The binder covers a patch of strands and adjoining loops on the mRNA interferase of Helicobacter sp. 13S00477-4, a surface of aromatic, aliphatic and small polar side chains bordered by lysines and arginine.

The target sequence is: MGMKRFEIWYINLDPTQGKEIKKTRPCVIVSPNELNALHTRIIIPMTTKGFDLPTRLKIHFNKKESLLLCDQIRSVDKNRLISKIGELSKQECISLCEILSTMFEY

The binder is a nanobody of 121 residues, starting as: QVQLVETGGGSVQAGDSLTLSCAASERSDNMRVLGWYRQVPGKEREPVAALNLLDGSTNYADSVEGRFTISRDNAKNTMYLRMSSLKPEDTAVYYCAAVVRVTDDDFLLYWGQGTQVTVSS

Backbone model:
Amino acid sequence: MGMKRFEIWYINLDPTQGKEIKKTRPCVIVSPNELNALHTRIIIPMTTKGFDLPTRLKIHFNKKESLLLCDQIRSVDKNRLISKIGELSKQECISLCEILSTMFEY
Amino acid sequence: QVQLVETGGGSVQAGDSLTLSCAASERSDNMRVLGWYRQVPGKEREPVAALNLLDGSTNYADSVEGRFTISRDNAKNTMYLRMSSLKPEDTAVYYCAAVVRVTDDDFLLYWGQGTQVTVSS
Repeated sequence: MGMKRFEIWYINLDPTQGKEIKKTRPCVIVSPNELNALHTRIIIPMTTKGFDLPTRLKIHFNKKESLLLCDQIRSVDKNRLISKIGELSKQECISLCEILSTMFEY
Repeated sequence: QVQLVETGGGSVQAGDSLTLSCAASERSDNMRVLGWYRQVPGKEREPVAALNLLDGSTNYADSVEGRFTISRDNAKNTMYLRMSSLKPEDTAVYYCAAVVRVTDDDFLLYWGQGTQVTVSS
């Protein structure tokens, strides 16, 4: 099924708890392709709503401004991935990795 | 609210073909993906095929690629899964599914009730 890093997929996030982002929505795969033998993928959900935070990247997707919620990064079973719907541009990939590096910097 | 109704399941021999149908209760600009999943008792439901309604692209599980074809008839709002060269390993309950946008930001995944496919050696 492909499921490569930086592809955008509809992913079923339910069930969830509390303030976790829920339902089915576009998400970006961020786990390295070298780990694709695993049954899981690390993903970042996308939303058109929410606060602009340093852990969030503005992108354009389907002619709308969206936020990648790096603060809600999570691991999901690959069976939750429904359909590929796009991929990040090279510039968006670079910006995303800069945010992730900053988030985990000591 | 989307209702999905599956038909076409049954028992066949290995090497046979079978076509599943899924009728959706509404034609909607908000539908984004139509798909098929399957489940063997004691295991998780797994994806089989998906059709992206925005660009027409398809995705297949590695185990069925080249043997199964997903398609739709826009006029009848009906999706199909043509299954050829069936194997005993394809025995499962098959579910159709739809991803439907309910707000700008939220999508729901709707399921049919499932139809049994049994493939004998």

Residues are numbered sequentially along each chain, not by an antibody scheme. At the outset, the binder's first complementarity-determining region, CDR1, lies against target Tyr10 and Ser83. Its CDR3 reaches from target Tyr10 and Ile82, along the stretch from Lys23 to Pro26, to Thr47, Thr48, Lys49 and Lys64. All structures and effects on binding described here are computed, not measured. Each step mutates the working design, the best binder so far, and is judged against it.

The first step changes phenylalanine 107 to histidine in CDR3. The phenylalanine rests against target Tyr10, Thr24 and Pro26, and its backbone hydrogen-bonds to that of Thr24. Under this mutation, predicted binding is better, and His107 enters the working design. The histidine gives up Pro26 but keeps the other contacts, adding hydrogen bonds to target Tyr10 and the Thr24 backbone. A flat ring with polar atoms probably suits this partly polar site, although contacts also shift elsewhere.

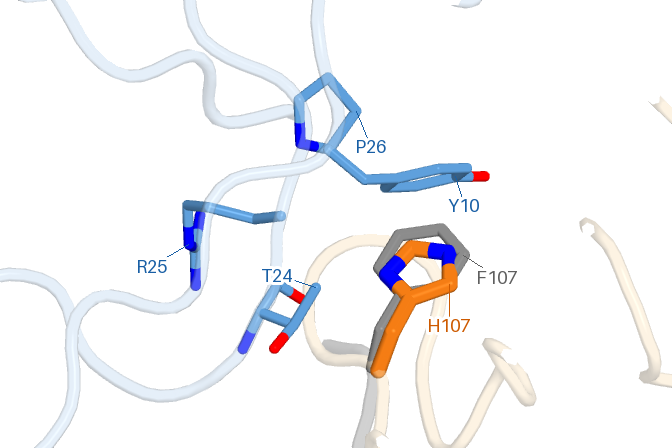
Phenylalanine 107 to histidine, with the old side chain in gray, the new one in orange, and target Tyr10, Thr24, Arg25 and Pro26 in blue. Dashes in these pictures mark polar contacts in a single prediction; the text counts only contacts that most of the models share.

Next comes valine 99 to leucine, also in CDR3, where the valine now touches target Tyr10. If tested, this mutation should come out ahead of the working design, so it is kept. Leucine reaches target Thr24 and Ile82 as well as Tyr10, suggesting that its extra carbon fills spare room. Elsewhere, binder Val33 gains contact with target Ile82, and binder Asn52 forms a hydrogen bond to the backbone of target Lys84, while binder His107 loses its hydrogen bond to Tyr10.

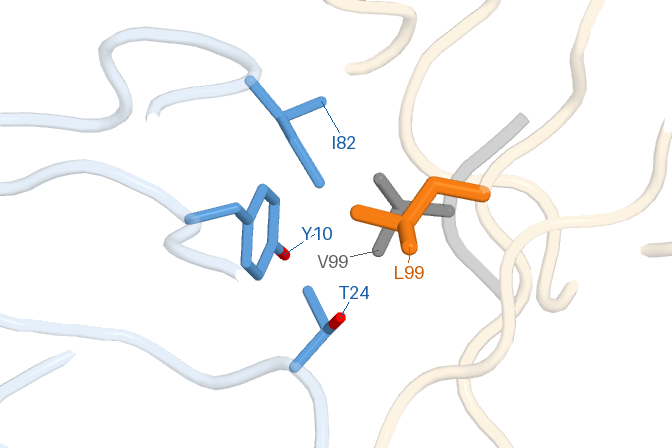
Valine 99 to leucine, beside target Tyr10, Thr24 and Ile82.

The third step pairs asparagine 52 to glycine, in CDR2, with leucine 99 to methionine. The asparagine bonds to the backbone of target Lys84, and the leucine meets target Tyr10, Thr24 and Ile82. The double mutant is expected to bind less avidly than the working design and is set aside. Gly52 only grazes target Ser83, and Met99 misses Thr24. Either the lost hydrogen bond or the reduced packing could be responsible, and this step cannot separate them.

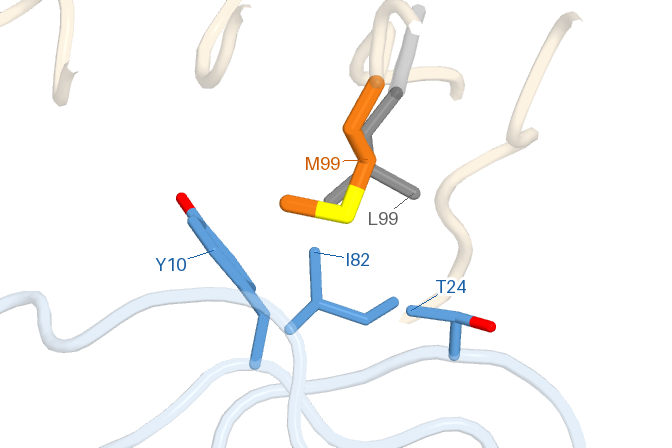
Leucine 99 to methionine, beside target Tyr10, Thr24 and Ile82.

In CDR1, methionine 31 to arginine alters a residue with no consistent target contact. The mutation leaves the nanobody a much weaker binder in the prediction, and Met31 stays. Arginine finds no lasting partner either, while binder Val33 and Leu99 lose target Ile82, and binder Pro47 loses target Asn79. The effect appears indirect, perhaps arising from a change in how CDR1 sits.

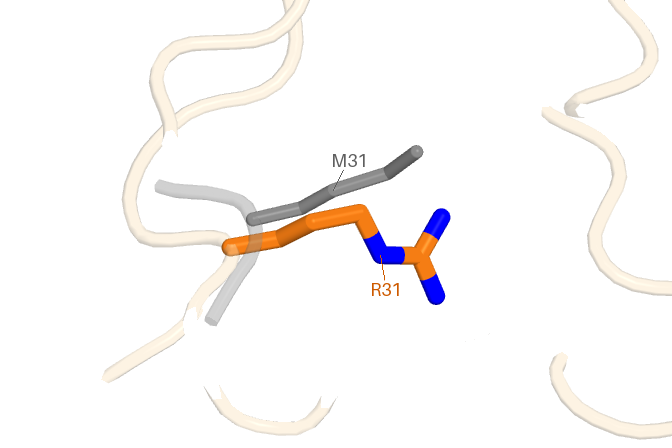
Methionine 31 to arginine, with no target residue near enough to be drawn.

Asparagine 59 to glutamine lengthens a CDR2 side chain that lies against target Trp9. This weakens modelled binding and is not kept. Glutamine leaves Trp9 for target Ser83 and Lys84 and hydrogen-bonds to the Lys84 backbone, while binder Asn52 loses its own bond there. The longer amide seems to take over a neighbor's interaction at the cost of its original contact.

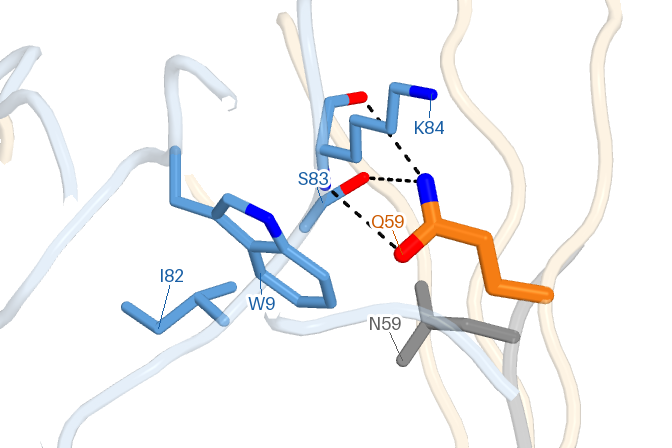
Asparagine 59 to glutamine, with target Trp9, Ile82, Ser83 and Lys84.

The following step changes aspartate 105 to asparagine in CDR3. The aspartate forms a salt bridge with target Arg25 and hydrogen bonds with Thr47 and Thr48, including the Thr48 backbone. Under this mutation, computed binding is far worse, so Asp105 remains. The mutant cannot be placed reliably on the target, leaving its contacts unknown. Since asparagine is nearly the same size, the likely cause is the loss of the carboxylate, which both carries charge and readily accepts hydrogen bonds.

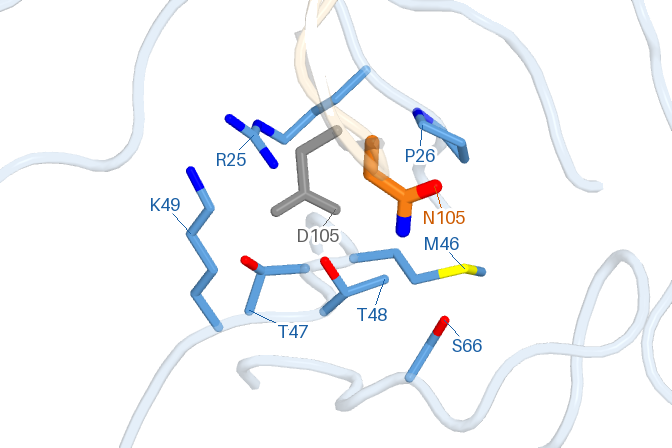
Aspartate 105 to asparagine, among target residues including Arg25, Thr47, Thr48 and Lys49.

Next door, aspartate 106 to leucine replaces a residue that leans on target Lys23 and pairs with Arg25. Put to the test, it should fall behind the working design, and it is dropped. Leucine still touches Lys23 but cannot form the salt bridge. Nonpolar contact apparently does not make up for a matching charge at this basic edge.

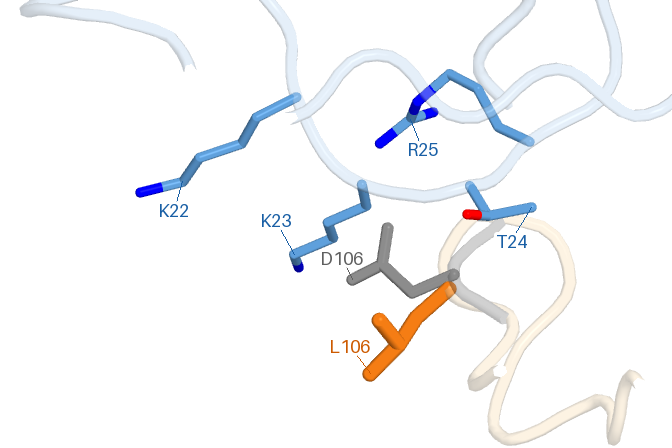
Aspartate 106 to leucine, with target Lys22, Lys23, Thr24 and Arg25.

Arginine 32 to glutamine changes a CDR1 residue lying against target Tyr10. The mutant is predicted to bind far less avidly than the working design, which keeps Arg32. Glutamine maintains contact with Tyr10 and even adds a hydrogen bond to it, but binder Asp105 loses its packing and salt bridge with target Arg25. A positive charge beside the aromatic ring may be worth more than the new bond, though the contacts do not clearly explain so large a drop.

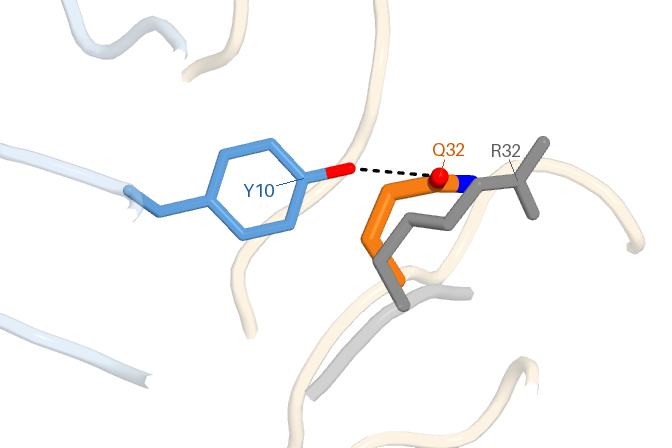
Arginine 32 to glutamine, beside target Tyr10.

Back in CDR3, leucine 108 to aspartate replaces a side chain resting on target Lys23. The mutation leaves the nanobody a stronger binder by prediction, and Asp108 is carried forward. The aspartate makes a salt bridge with the same lysine, while binder Asp105 ceases to pack against target Arg25. Pairing with the lysine's charge probably contributes more than laying a nonpolar group alongside it.

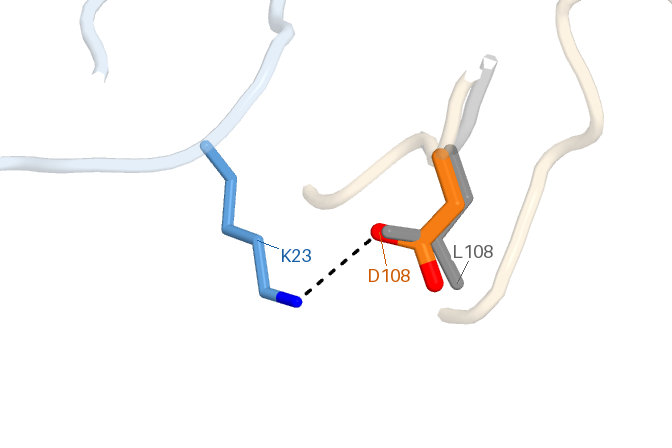
Leucine 108 to aspartate, beside target Lys23.

Arginine 32 to phenylalanine revisits the CDR1 contact with target Tyr10. This greatly weakens predicted binding and is discarded. No dependable model of the complex emerges, so contacts cannot explain the result. Taken with the glutamine mutant, it suggests that neither a neutral amide nor an aromatic ring can stand in for a long, positively charged side chain.

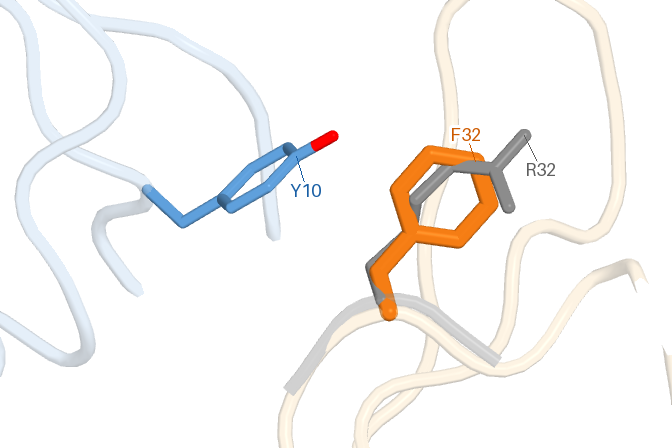
Arginine 32 to phenylalanine, beside target Tyr10.

Valine 33 to alanine shortens the adjacent binder residue, which nestles against target Tyr10, Ile82 and Ser83. With this mutation, modelled binding is far worse, and Val33 is retained. Alanine merely brushes Ser83 and reaches neither Tyr10 nor Ile82. Removing valine's branches probably leaves a gap over the same hydrophobic patch that binder Leu99 covers.

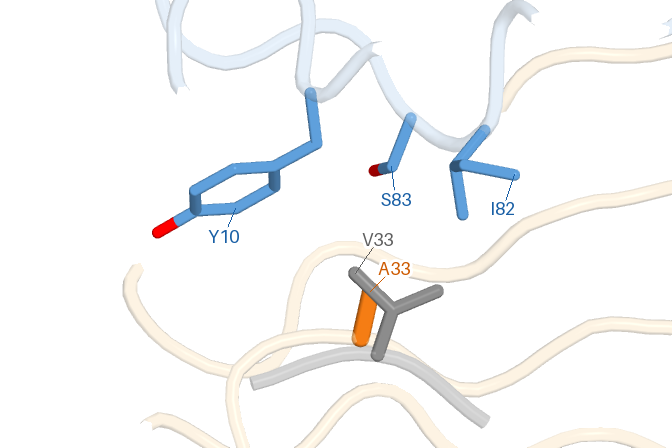
Valine 33 to alanine, with target Tyr10, Ile82 and Ser83.

Aspartate 104 to glutamate extends a CDR3 residue that touches target Lys64 and forms a salt bridge with it. If tested, the mutant should come out about level with the working design, which stays as it is. Glutamate preserves the Lys64 interactions and also meets target Thr48. The flexible lysine seems able to accommodate an acid of either length, and the added contact brings no evident benefit.

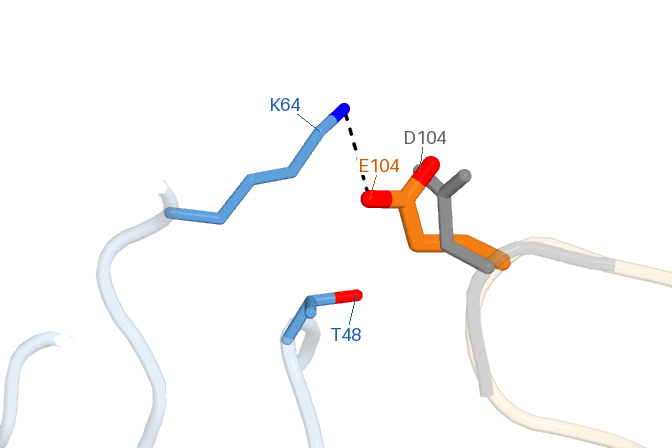
Aspartate 104 to glutamate, with target Thr48 and Lys64.

Asparagine 52 to serine changes the CDR2 residue that hydrogen-bonds to the backbone of target Lys84. This mutant is expected to bind less avidly than the working design and is not adopted. Like the earlier glycine, serine makes only glancing contact with target Ser83, and here binder Leu109 also loses target Ile82. Serine can form hydrogen bonds but is probably too short to make this one.

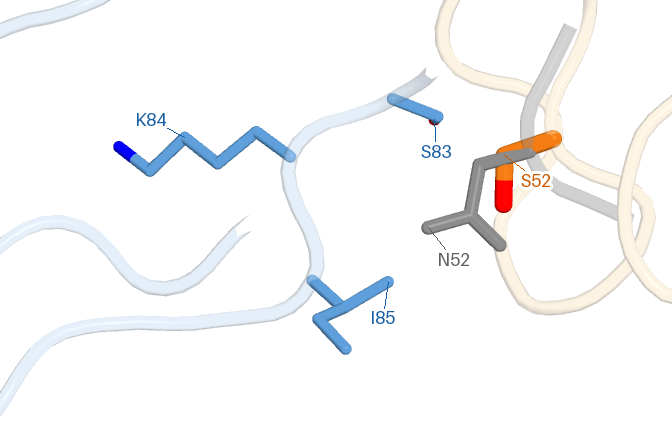
Asparagine 52 to serine, with target Ser83, Lys84 and Ile85.

Aspartate 105 to proline replaces the residue that sits against target Thr47 and Thr48 and hydrogen-bonds to them. The change leaves a far weaker binder in the prediction and is rejected. As with asparagine at this position, the bound arrangement is uncertain. Both variants lack the carboxylate, which is the simplest shared explanation, and proline may also distort the loop.

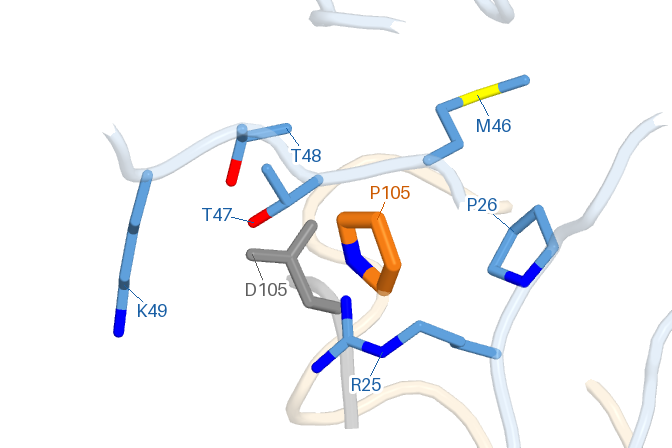
Aspartate 105 to proline, among target residues including Arg25, Thr47, Thr48 and Lys49.

The next step combines valine 102 to leucine with threonine 103 to aspartate. Neither of the original CDR3 residues has a persistent target contact. Together the mutations strengthen predicted binding, and both join the working design. Leu102 just skims target Lys23, whereas Asp103 forms a salt bridge with target Lys49, as binder Asp105 now does too. The new charge pairing is a plausible reason, but neither mutation is made alone here, so the gain belongs to the pair.

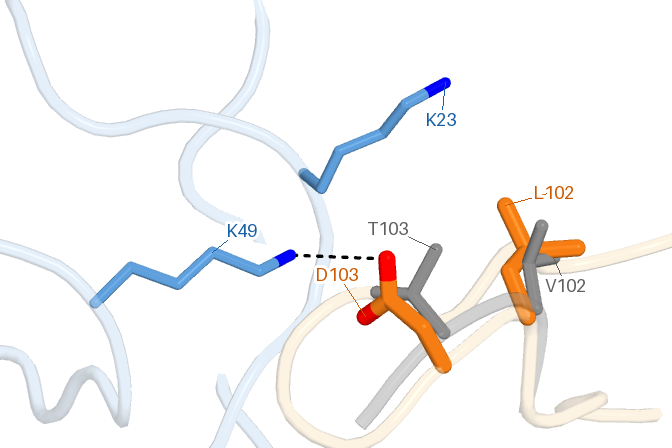
Threonine 103 to aspartate and valine 102 to leucine, with target Lys23 and Lys49.

Arginine 32 to lysine again varies the CDR1 side chain that rests on target Tyr10. Under this mutation, computed binding is essentially unaffected, and the working design keeps arginine. Lysine lies against Tyr10 as well. Since glutamine and phenylalanine both fare much worse, the position seems to need a long, positive side chain, possibly for attraction to the tyrosine ring.

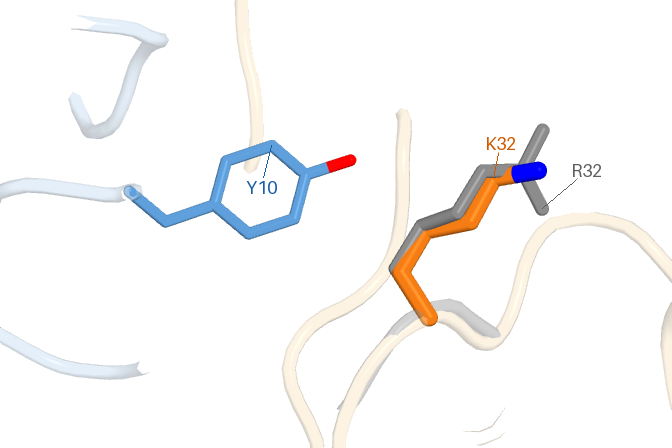
Arginine 32 to lysine, beside target Tyr10.

Another step joins leucine 99 to phenylalanine with aspartate 104 to serine. The leucine fits against target Tyr10, Thr24 and Ile82, and the aspartate pairs with target Lys64. In a test, this combination should finish far behind the working design, so neither mutation is kept. The model gives no trustworthy placement of the binder. The ring may crowd the hydrophobic patch, and serine cannot make a salt bridge, but their separate costs are unknown.

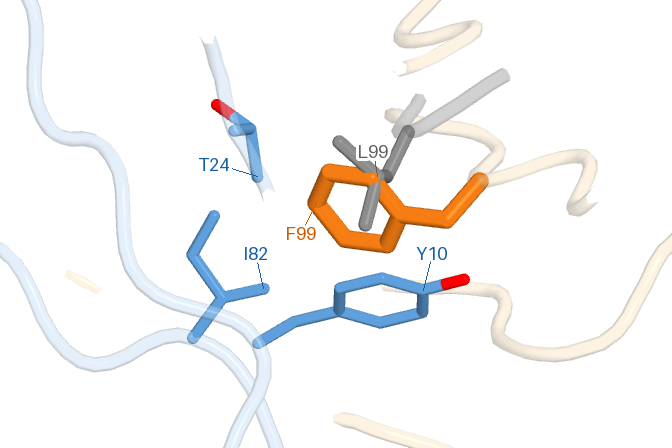
Leucine 99 to phenylalanine, beside target Tyr10, Thr24 and Ile82.

Aspartate 103 to tyrosine exchanges an acid that pairs with target Lys49 for an aromatic residue. The mutant is predicted to bind much less avidly than the working design, and Asp103 stays. Tyrosine finds no stable contact, binder Asp104 loses its packing against target Lys64, and binder Asp105 loses hydrogen bonds to target Thr47 and Thr48. Beyond removing a charge, the bulky ring probably unsettles this whole stretch of CDR3.

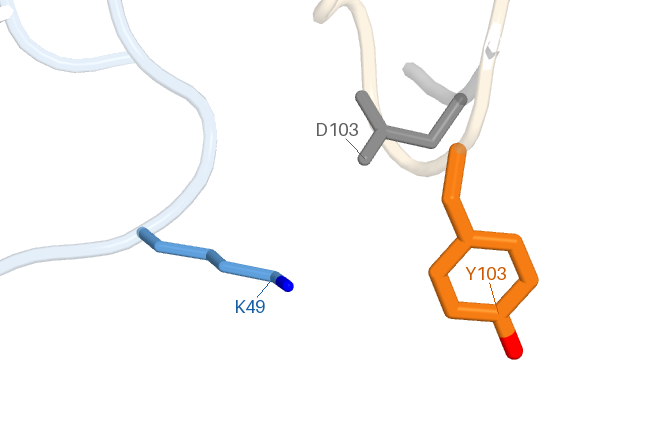
Aspartate 103 to tyrosine, beside target Lys49.

The best design overall is: QVQLVETGGGSVQAGDSLTLSCAASERSDNMRVLGWYRQVPGKEREPVAALNLLDGSTNYADSVEGRFTISRDNAKNTMYLRMSSLKPEDTAVYYCAALVRLDDDDHDLYWGQGTQVTVSS

It carries valine 99 to leucine, valine 102 to leucine, threonine 103 to aspartate, phenylalanine 107 to histidine and leucine 108 to aspartate, all in CDR3. Its predicted binding is far better than that of the starting nanobody, and its interface is modelled with confidence.

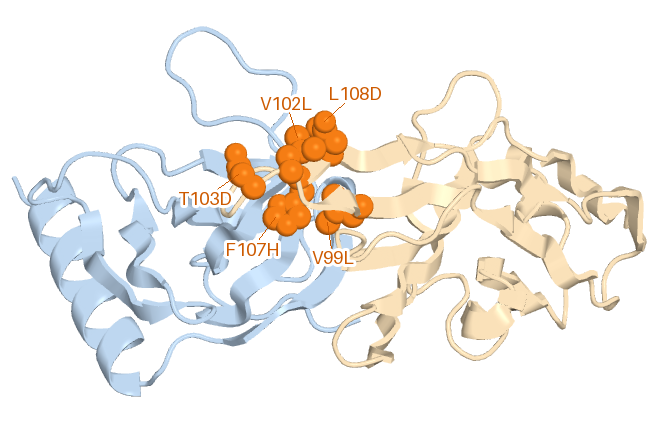
The final complex, with the target in pale blue, the binder in pale orange, and side chains that differ from the start as orange spheres.

Against this target, the predictions favor a closely fitted hydrophobic center beside an acidic CDR3. At the center, binder Val33 and Leu99 cover target Tyr10 and Ile82, arginine or lysine at binder position 32 lies against Tyr10, and the polar ring of binder His107 engages target Thr24. Along the basic edge, binder Asp103 and Asp105 pair with target Lys49, either acid at binder position 104 with Lys64, binder Asp106 with Arg25, and binder Asp108 with Lys23. Binder Asp105 also holds target Thr47 and Thr48. In CDR2, asparagine is preferred at position 52, for the backbone of target Lys84, and at position 59, for target Trp9.

The predictions disfavor replacing the CDR3 acids with neutral residues, removing the positive charge at binder position 32, and shortening the side chains at 33 or 52. Methionine and phenylalanine at 99 are doubtful, though each appears only alongside another mutation. Binder Met31 is better kept than changed to arginine, even though it has no regular contact with the target.